Researcher: The target is a phage associated protein from Neisseria meningitidis: MTTPTPKPENPNRYRARDLSCTEFTQHLNFHLGNAFKYIWRYKEKGGREDLEKALWHLRRQRDDAPKFKKLKNKLYFKLSEKLDACGFDTDTKQLLAAILYAATE

The starting binder is a nanobody: EVQLVESGGGLVQTGGSLRLSCTASGSIFFFLPMGWYRQVPGTQYELVAGIDFVGDTNYEDSVKGRFTISRDNAKNTLYLQMNSLKPEDTGMYYCAGRPFSKKSSSWGQGTQVTVSS

A model of the two together, with the target as the first chain:
Amino acid sequence: MTTPTPKPENPNRYRARDLSCTEFTQHLNFHLGNAFKYIWRYKEKGGREDLEKALWHLRRQRDDAPKFKKLKNKLYFKLSEKLDACGFDTDTKQLLAAILYAATE
Amino acid sequence: EVQLVESGGGLVQTGGSLRLSCTASGSIFFFLPMGWYRQVPGTQYELVAGIDFVGDTNYEDSVKGRFTISRDNAKNTLYLQMNSLKPEDTGMYYCAGRPFSKKSSSWGQGTQVTVSS
Repeated sequence: MTTPTPKPENPNRYRARDLSCTEFTQHLNFHLGNAFKYIWRYKEKGGREDLEKALWHLRRQRDDAPKFKKLKNKLYFKLSEKLDACGFDTDTKQLLAAILYAATE
Repeated sequence: EVQLVESGGGLVQTGGSLRLSCTASGSIFFFLPMGWYRQVPGTQYELVAGIDFVGDTNYEDSVKGRFTISRDNAKNTLYLQMNSLKPEDTGMYYCAGRPFSKKSSSWGQGTQVTVSS
């Protein structure tokens, strides 16, 4: 998140952030999109519990091996640049980038 | 800010072994996809070994069977066991989050591995 360890009291940013998350998840399948969303919000919402939910989706994605439209390289790089501009801390950004990369495979 | 500190490099004879360590700060280490990368002078970085979100590992073809990546979440430490070392394994080794990107990846100072004939 762009904010330090704050509560979700950031007014306009919370709504703009929700729309920004959709800019990414609209290109992801069910499990990868949900994992992305849980990681996106975890410092503002569920903390470790949200990361466990993201992990559950990632395990299902691996185990179920669903067919999905893979993210093409040009879009992956465009989304990666958008992600860099969102102001997340290094750890959160790394996790989100890893979801986008997984979507290319 | 995440900090990564690599150690365990050194000079070793062909056929020898080294164990690289990477100690990480932060509470998401157990979950973070991680990898060992190496750079031979004059080349780009290449992923040598990786471990993903769910703990599955992968290896570059030239190191399969010789290198083993593992992690110890209790110690926040990533390891690379390197056996049967060859001169072509010489390079600077880094641990980093996957995928590697200067904009999105944590990056350490690296540890030099030199394999002599």

How does it sit?

Modeller: It lies across a helical surface. Numbering each chain sequentially, the binder's I28, F31, L32 and F53 cover a hydrophobic patch that includes target L51, L55, L58, L95 and A98. At the edges, binder D56 forms a salt bridge with target R62, and CDR3 hydrogen-bonds to target Q94. All structures and outcomes here are computed, not measured, with each effect resting on how a prediction rates the interface.

Researcher: What does S106T in CDR3 do?

Modeller: The calculation is indifferent, so the starting design remains the template. Serine and threonine both only graze target T90 and Q94, leaving the extra methyl little to do.

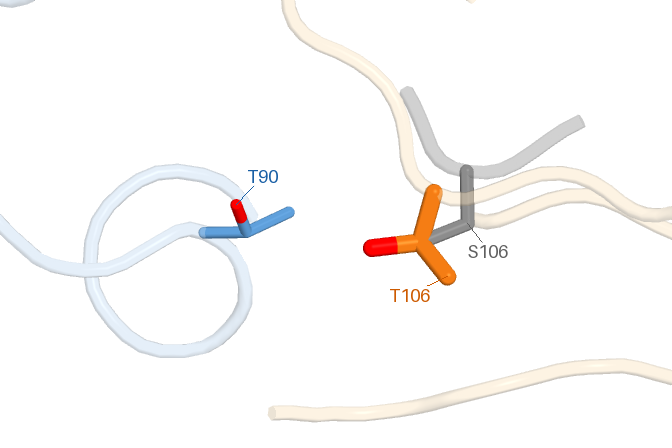
S106T near target T90, with the old side chain gray, the new one orange and target residues blue. The close-ups each come from a single predicted structure, whose polar contacts are dashed; only those that persist from model to model count as bonds in the text.

Researcher: And F31W, in CDR1?

Modeller: It is disfavored. Phenylalanine lies against target L51, L55, L58 and L95. Tryptophan keeps the first two and reaches E52 but loses L58 and L95, suggesting that the larger ring fits poorly among the leucines.

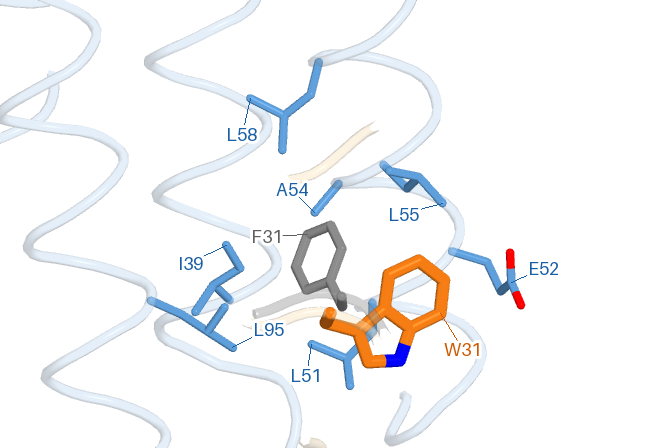
F31W with target L51, E52, L55, L58 and L95.

Researcher: What about F30Y, next door?

Modeller: The calculation favors it, and it becomes the template. The ring still rests on target R48, while the added hydroxyl offers a likely explanation for both the gain and a new hydrogen bond to target E52.

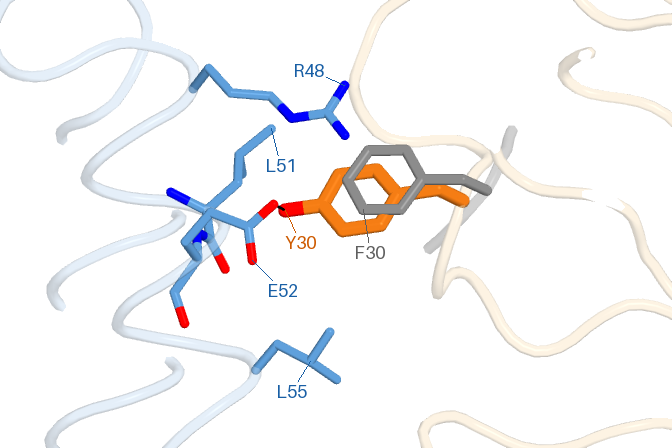
F30Y with target R48, L51, E52 and L55.

Researcher: How does G26S in CDR1 fare?

Modeller: It is strongly disfavored and is dropped. The glycine has no consistent target contact, and the mutant cannot be placed with confidence. Glycine may allow a loop shape that serine strains, but contacts cannot settle this.

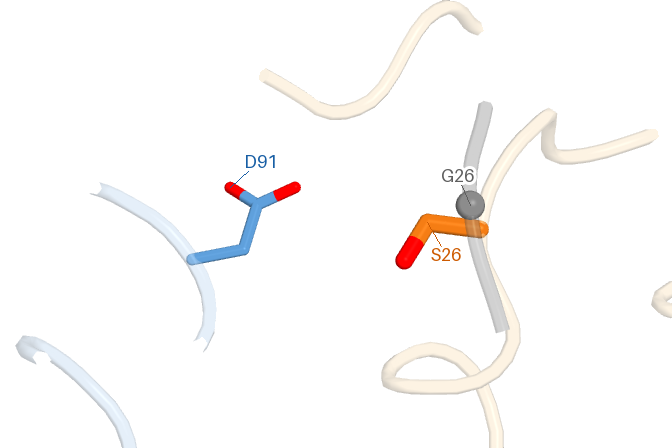
G26S near target D91.

Researcher: And G26S/P33N, both in CDR1?

Modeller: This pair is favored and becomes the template. S26 now touches and hydrogen-bonds to target D91, while N33 gives up the proline's contact with target A98. The pose shifts: binder F31 gains target A54, F100 gains L58, and D52 forms a salt bridge with R62. Binder L32 leaves target Q94 and L95, and E1 loses its hydrogen bond to T90. Since G26S alone is disfavored, its effect depends on position 33. Perhaps removing the rigid proline lets the loop resettle, though P33N is not tested alone.

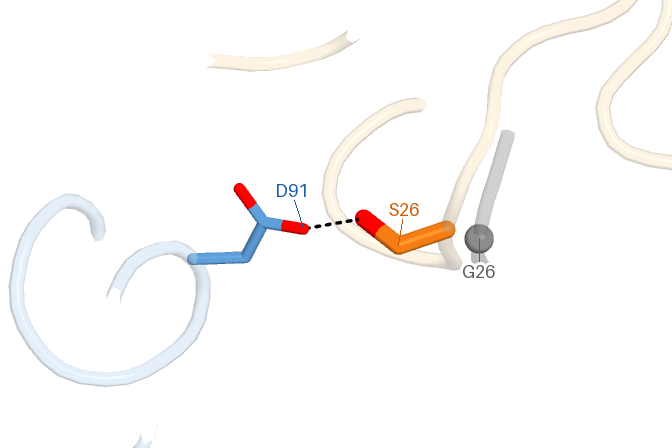
G26S, from the G26S/P33N mutant, beside target D91.

Researcher: What happens with S26G/F31H?

Modeller: The calculation strongly disfavors it and finds no reliable pose. Glycine removes the hydroxyl that bonds to target D91, and polar histidine replaces a ring nestled among target I39, L51, A54, L55, L58 and L95. Either change could be responsible.

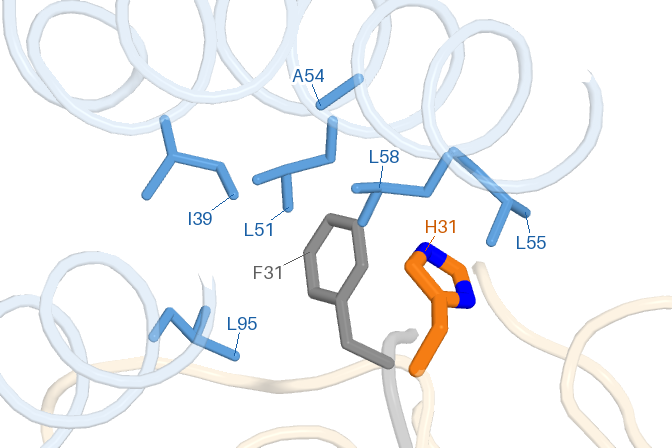
F31H, laid onto the template's pose, with target I39, L51, A54, L55, L58 and L95.

Researcher: What about S26R?

Modeller: It is heavily disfavored. Arginine still touches target D91 and trades the serine's hydrogen bond for a salt bridge, so the contacts do not explain the drop. Pairing opposite charges is no guarantee of a better prediction.

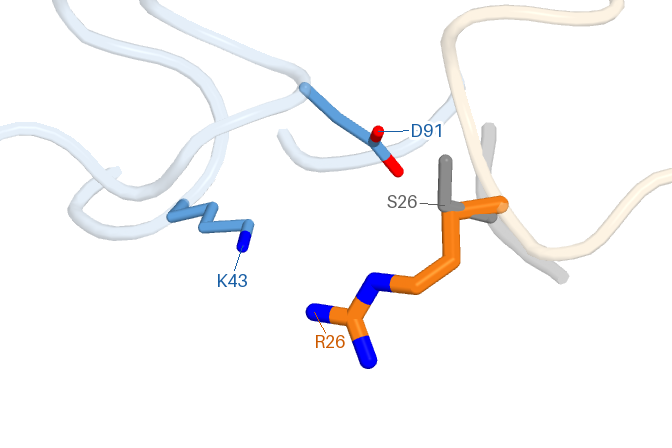
S26R with target K43 and D91.

Researcher: And S26T/S27N?

Modeller: The pair is disfavored. T26 loses target D91 despite keeping a hydroxyl, and N27 lacks even the serine's faint contact with target Y42 and L51. The pose moves, and binder Y30 comes off target L51. The two mutations' effects cannot be separated.

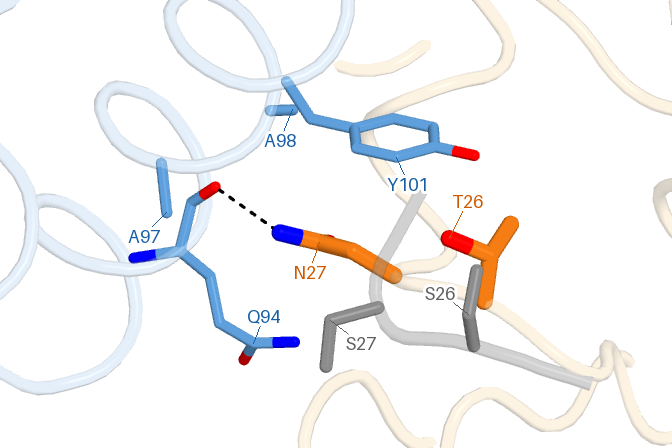
S26T/S27N, with the old binder laid onto the new pose, and target Q94, A97, A98 and Y101.

Researcher: How does D52W in CDR2 compare?

Modeller: The calculation disfavors it by a wide margin. Aspartate forms a salt bridge with target R62, which tryptophan scarcely reaches. Losing that charge pair while adding bulk probably accounts for the result.

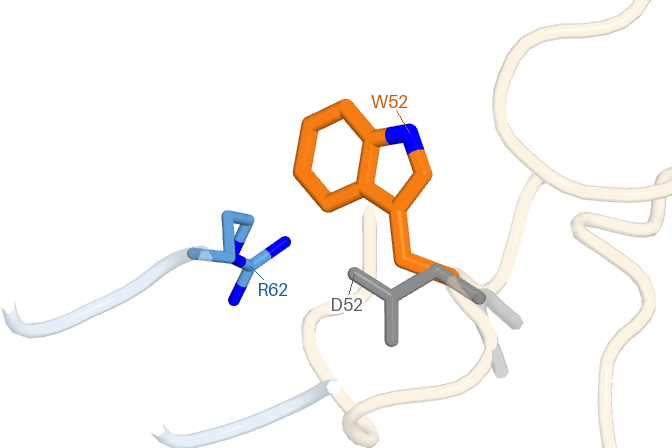
D52W beside target R62.

Researcher: What about V54L/K102R, spanning CDR2 and CDR3?

Modeller: It is favored, and both mutations enter the template. Valine touches only target R59, whereas the longer leucine lies against L55, R59 and R62, with a backbone hydrogen bond to R59. R102 contacts target A98 just as the lysine does. The visible gains are at 54, plausibly from leucine covering the arginines' hydrocarbon stems, but neither mutation is isolated.

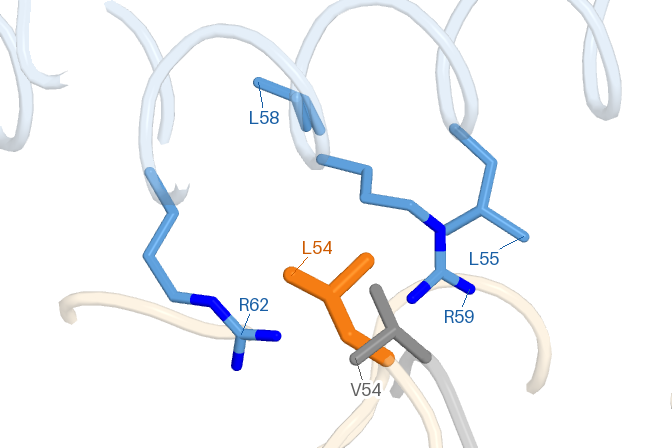
V54L with target L55, L58, R59 and R62.

Researcher: And P99L in CDR3?

Modeller: The calculation favors this mutant, making it the template. Proline only brushes target A98, while leucine settles against both Q94 and A98. Binder Y30 also gains target L55, and F100 gains A102, although binder A74 loses a backbone hydrogen bond to R48 and R102 leaves A98. Fuller packing and a freer backbone may both contribute.

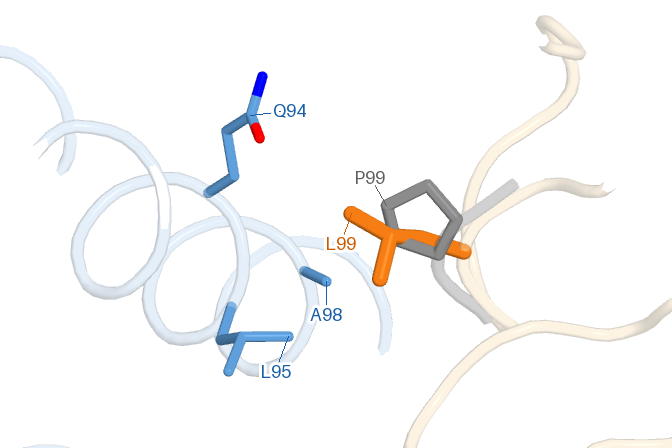
P99L with target Q94, L95 and A98.

Researcher: What does F53T/R102V do?

Modeller: It is strongly disfavored. T53 keeps target L55 but loses L58, and V102 gives up the arginine's current contacts, a hydrogen bond to target Y76 and packing against target Y101. Binder S26 packs closer to target D91, but Y30 leaves L55, L54 loses its hydrogen bond to R59, and D56 loses its salt bridge to R62. Both replacements are shorter, and either could loosen the fit.

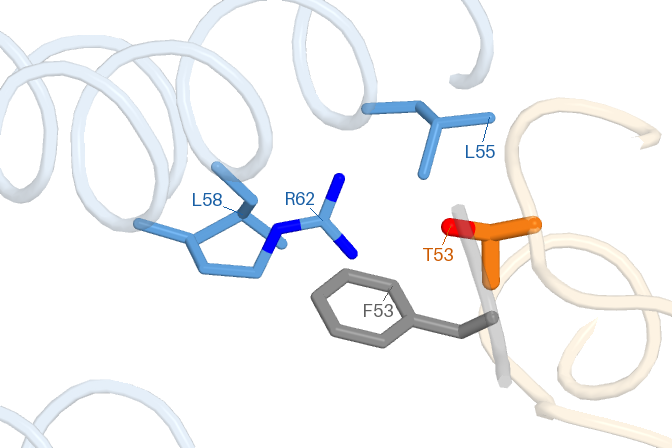
F53T with target L55, L58 and R62.

Researcher: And S26V/I28V in CDR1?

Modeller: The calculation disfavors it. V26 has no hydroxyl for target D91, and V28 retains D91 but loses the isoleucine's reach to Q94 and L95. Binder S25 takes over hydrogen bonding to D91 and S27 meets target Y42, apparently without making up for the combined losses.

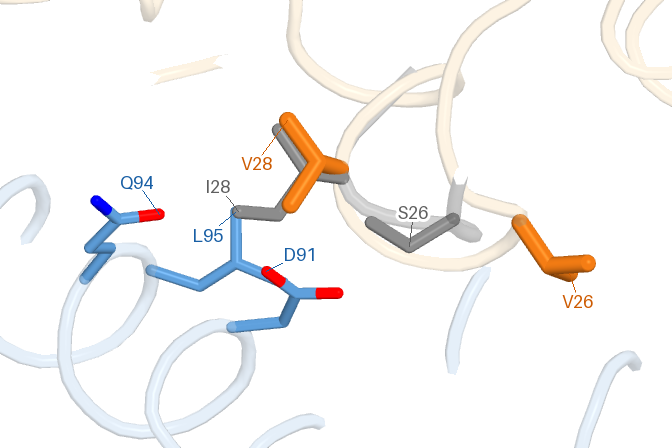
S26V/I28V with target D91, Q94 and L95.

Researcher: How about Y30I?

Modeller: That is disfavored. Tyrosine spans target R48, L51, E52 and L55, whereas isoleucine reaches only the leucines. Binder I28, F100 and R102 each shed a contact too. The position seems to need reach to the charged residues as well as hydrophobic surface.

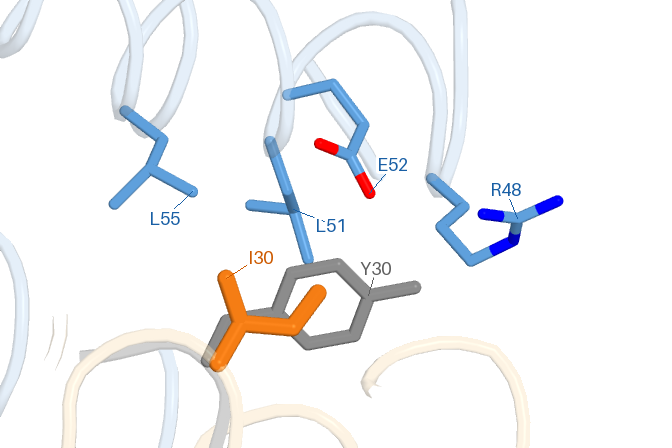
Y30I with target R48, L51, E52 and L55.

Researcher: What about S27I/S101Y, in CDR1 and CDR3?

Modeller: The pair is disfavored by the calculation. I27 makes fuller contact with target Y42 and L51. The new tyrosine touches target Y101 and A102 but loses the serine's hydrogen bond to the backbone of target A98. Meanwhile binder F100 leaves target A102, and R102 leaves target Y101. The tyrosine may displace its neighbours, although I27 could also be responsible.

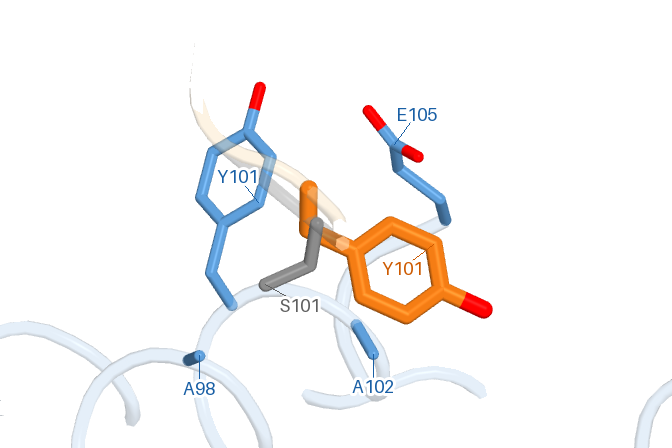
S101Y with target A98, Y101, A102 and E105.

Researcher: And L54Y?

Modeller: It is sharply disfavored. Tyrosine still lies against target R59 and R62, but the backbone hydrogen bond to R59 passes to binder F53. Binder Y30 loses target L55, F100 loses A102, and R102 loses target Y101. These scattered losses suggest that the larger ring disturbs how the whole binder sits.

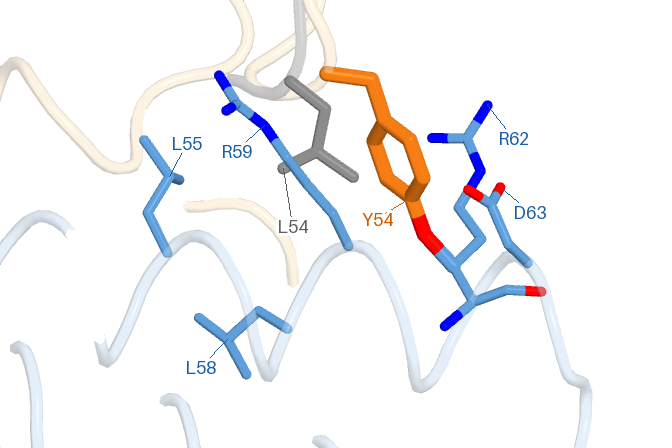
L54Y with target L55, L58, R59, R62 and D63.

Researcher: How does Y30R fare?

Modeller: The calculation disfavors it, so the template stays. Arginine forms a salt bridge with target E52 and keeps L55, but loses R48 and L51. Binder S27 gains a hydrogen bond to target D91, while I28, F31 and F100 each lose a contact. The charge pair apparently cannot replace the ring's broad coverage, and target R48 may repel it.

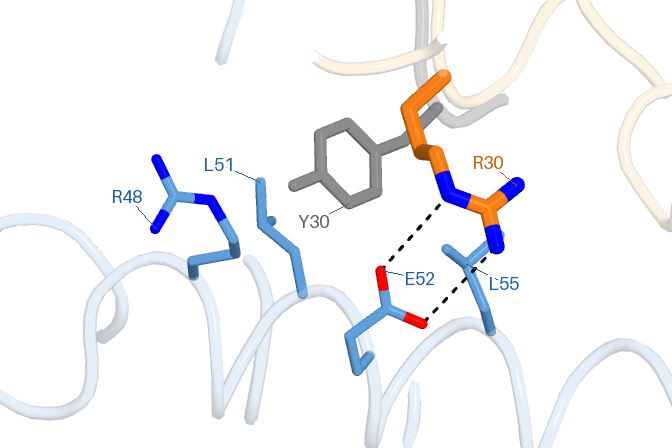
Y30R with target R48, L51, E52 and L55.

Researcher: Which design is best overall?

Modeller: The template carrying G26S/F30Y/P33N/V54L/P99L/K102R. It is strongly favored over the start, and its interface is predicted with confidence.

Its sequence is: EVQLVESGGGLVQTGGSLRLSCTASSSIFYFLNMGWYRQVPGTQYELVAGIDFLGDTNYEDSVKGRFTISRDNAKNTLYLQMNSLKPEDTGMYYCAGRLFSRKSSSWGQGTQVTVSS

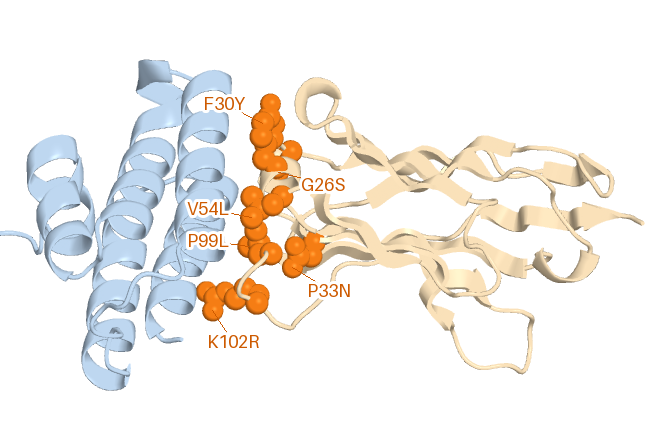
The final complex, with the target pale blue, the binder pale orange and side chains that differ from the start as orange spheres.

Researcher: So what does this target want from a binder?

Modeller: The predictions favor well-fitted hydrophobic side chains over its helices, with polar partners around the edge. Binder F31 sits among target L51, L55, L58 and L95, supported by I28, F53 and F100, while L99 covers target Q94 and A98. Tyrosine is preferred at binder position 30, where it spans both the leucines and the charged rim. Leucine at 54 suits target R59 and R62, and binder D52 and D56 complement the charge on R62.

Small hydroxyl groups provide hydrogen bonds, from binder S101 to the target A98 backbone and from S26 to target D91, though S26 is favored only alongside N33. Binder R102 reaches target Y76 and Y101. Support for individual choices at 28, 53, 101 and 102 is less direct, since they change only in pairs, and 56 and 100 are never varied.

The predictions argue against tryptophan at 31 or 52, tyrosine at 54, isoleucine at 30, and arginine at 26 or 30, even where it makes a salt bridge. They favor side chains that improve the local fit while preserving contacts across the rest of the interface.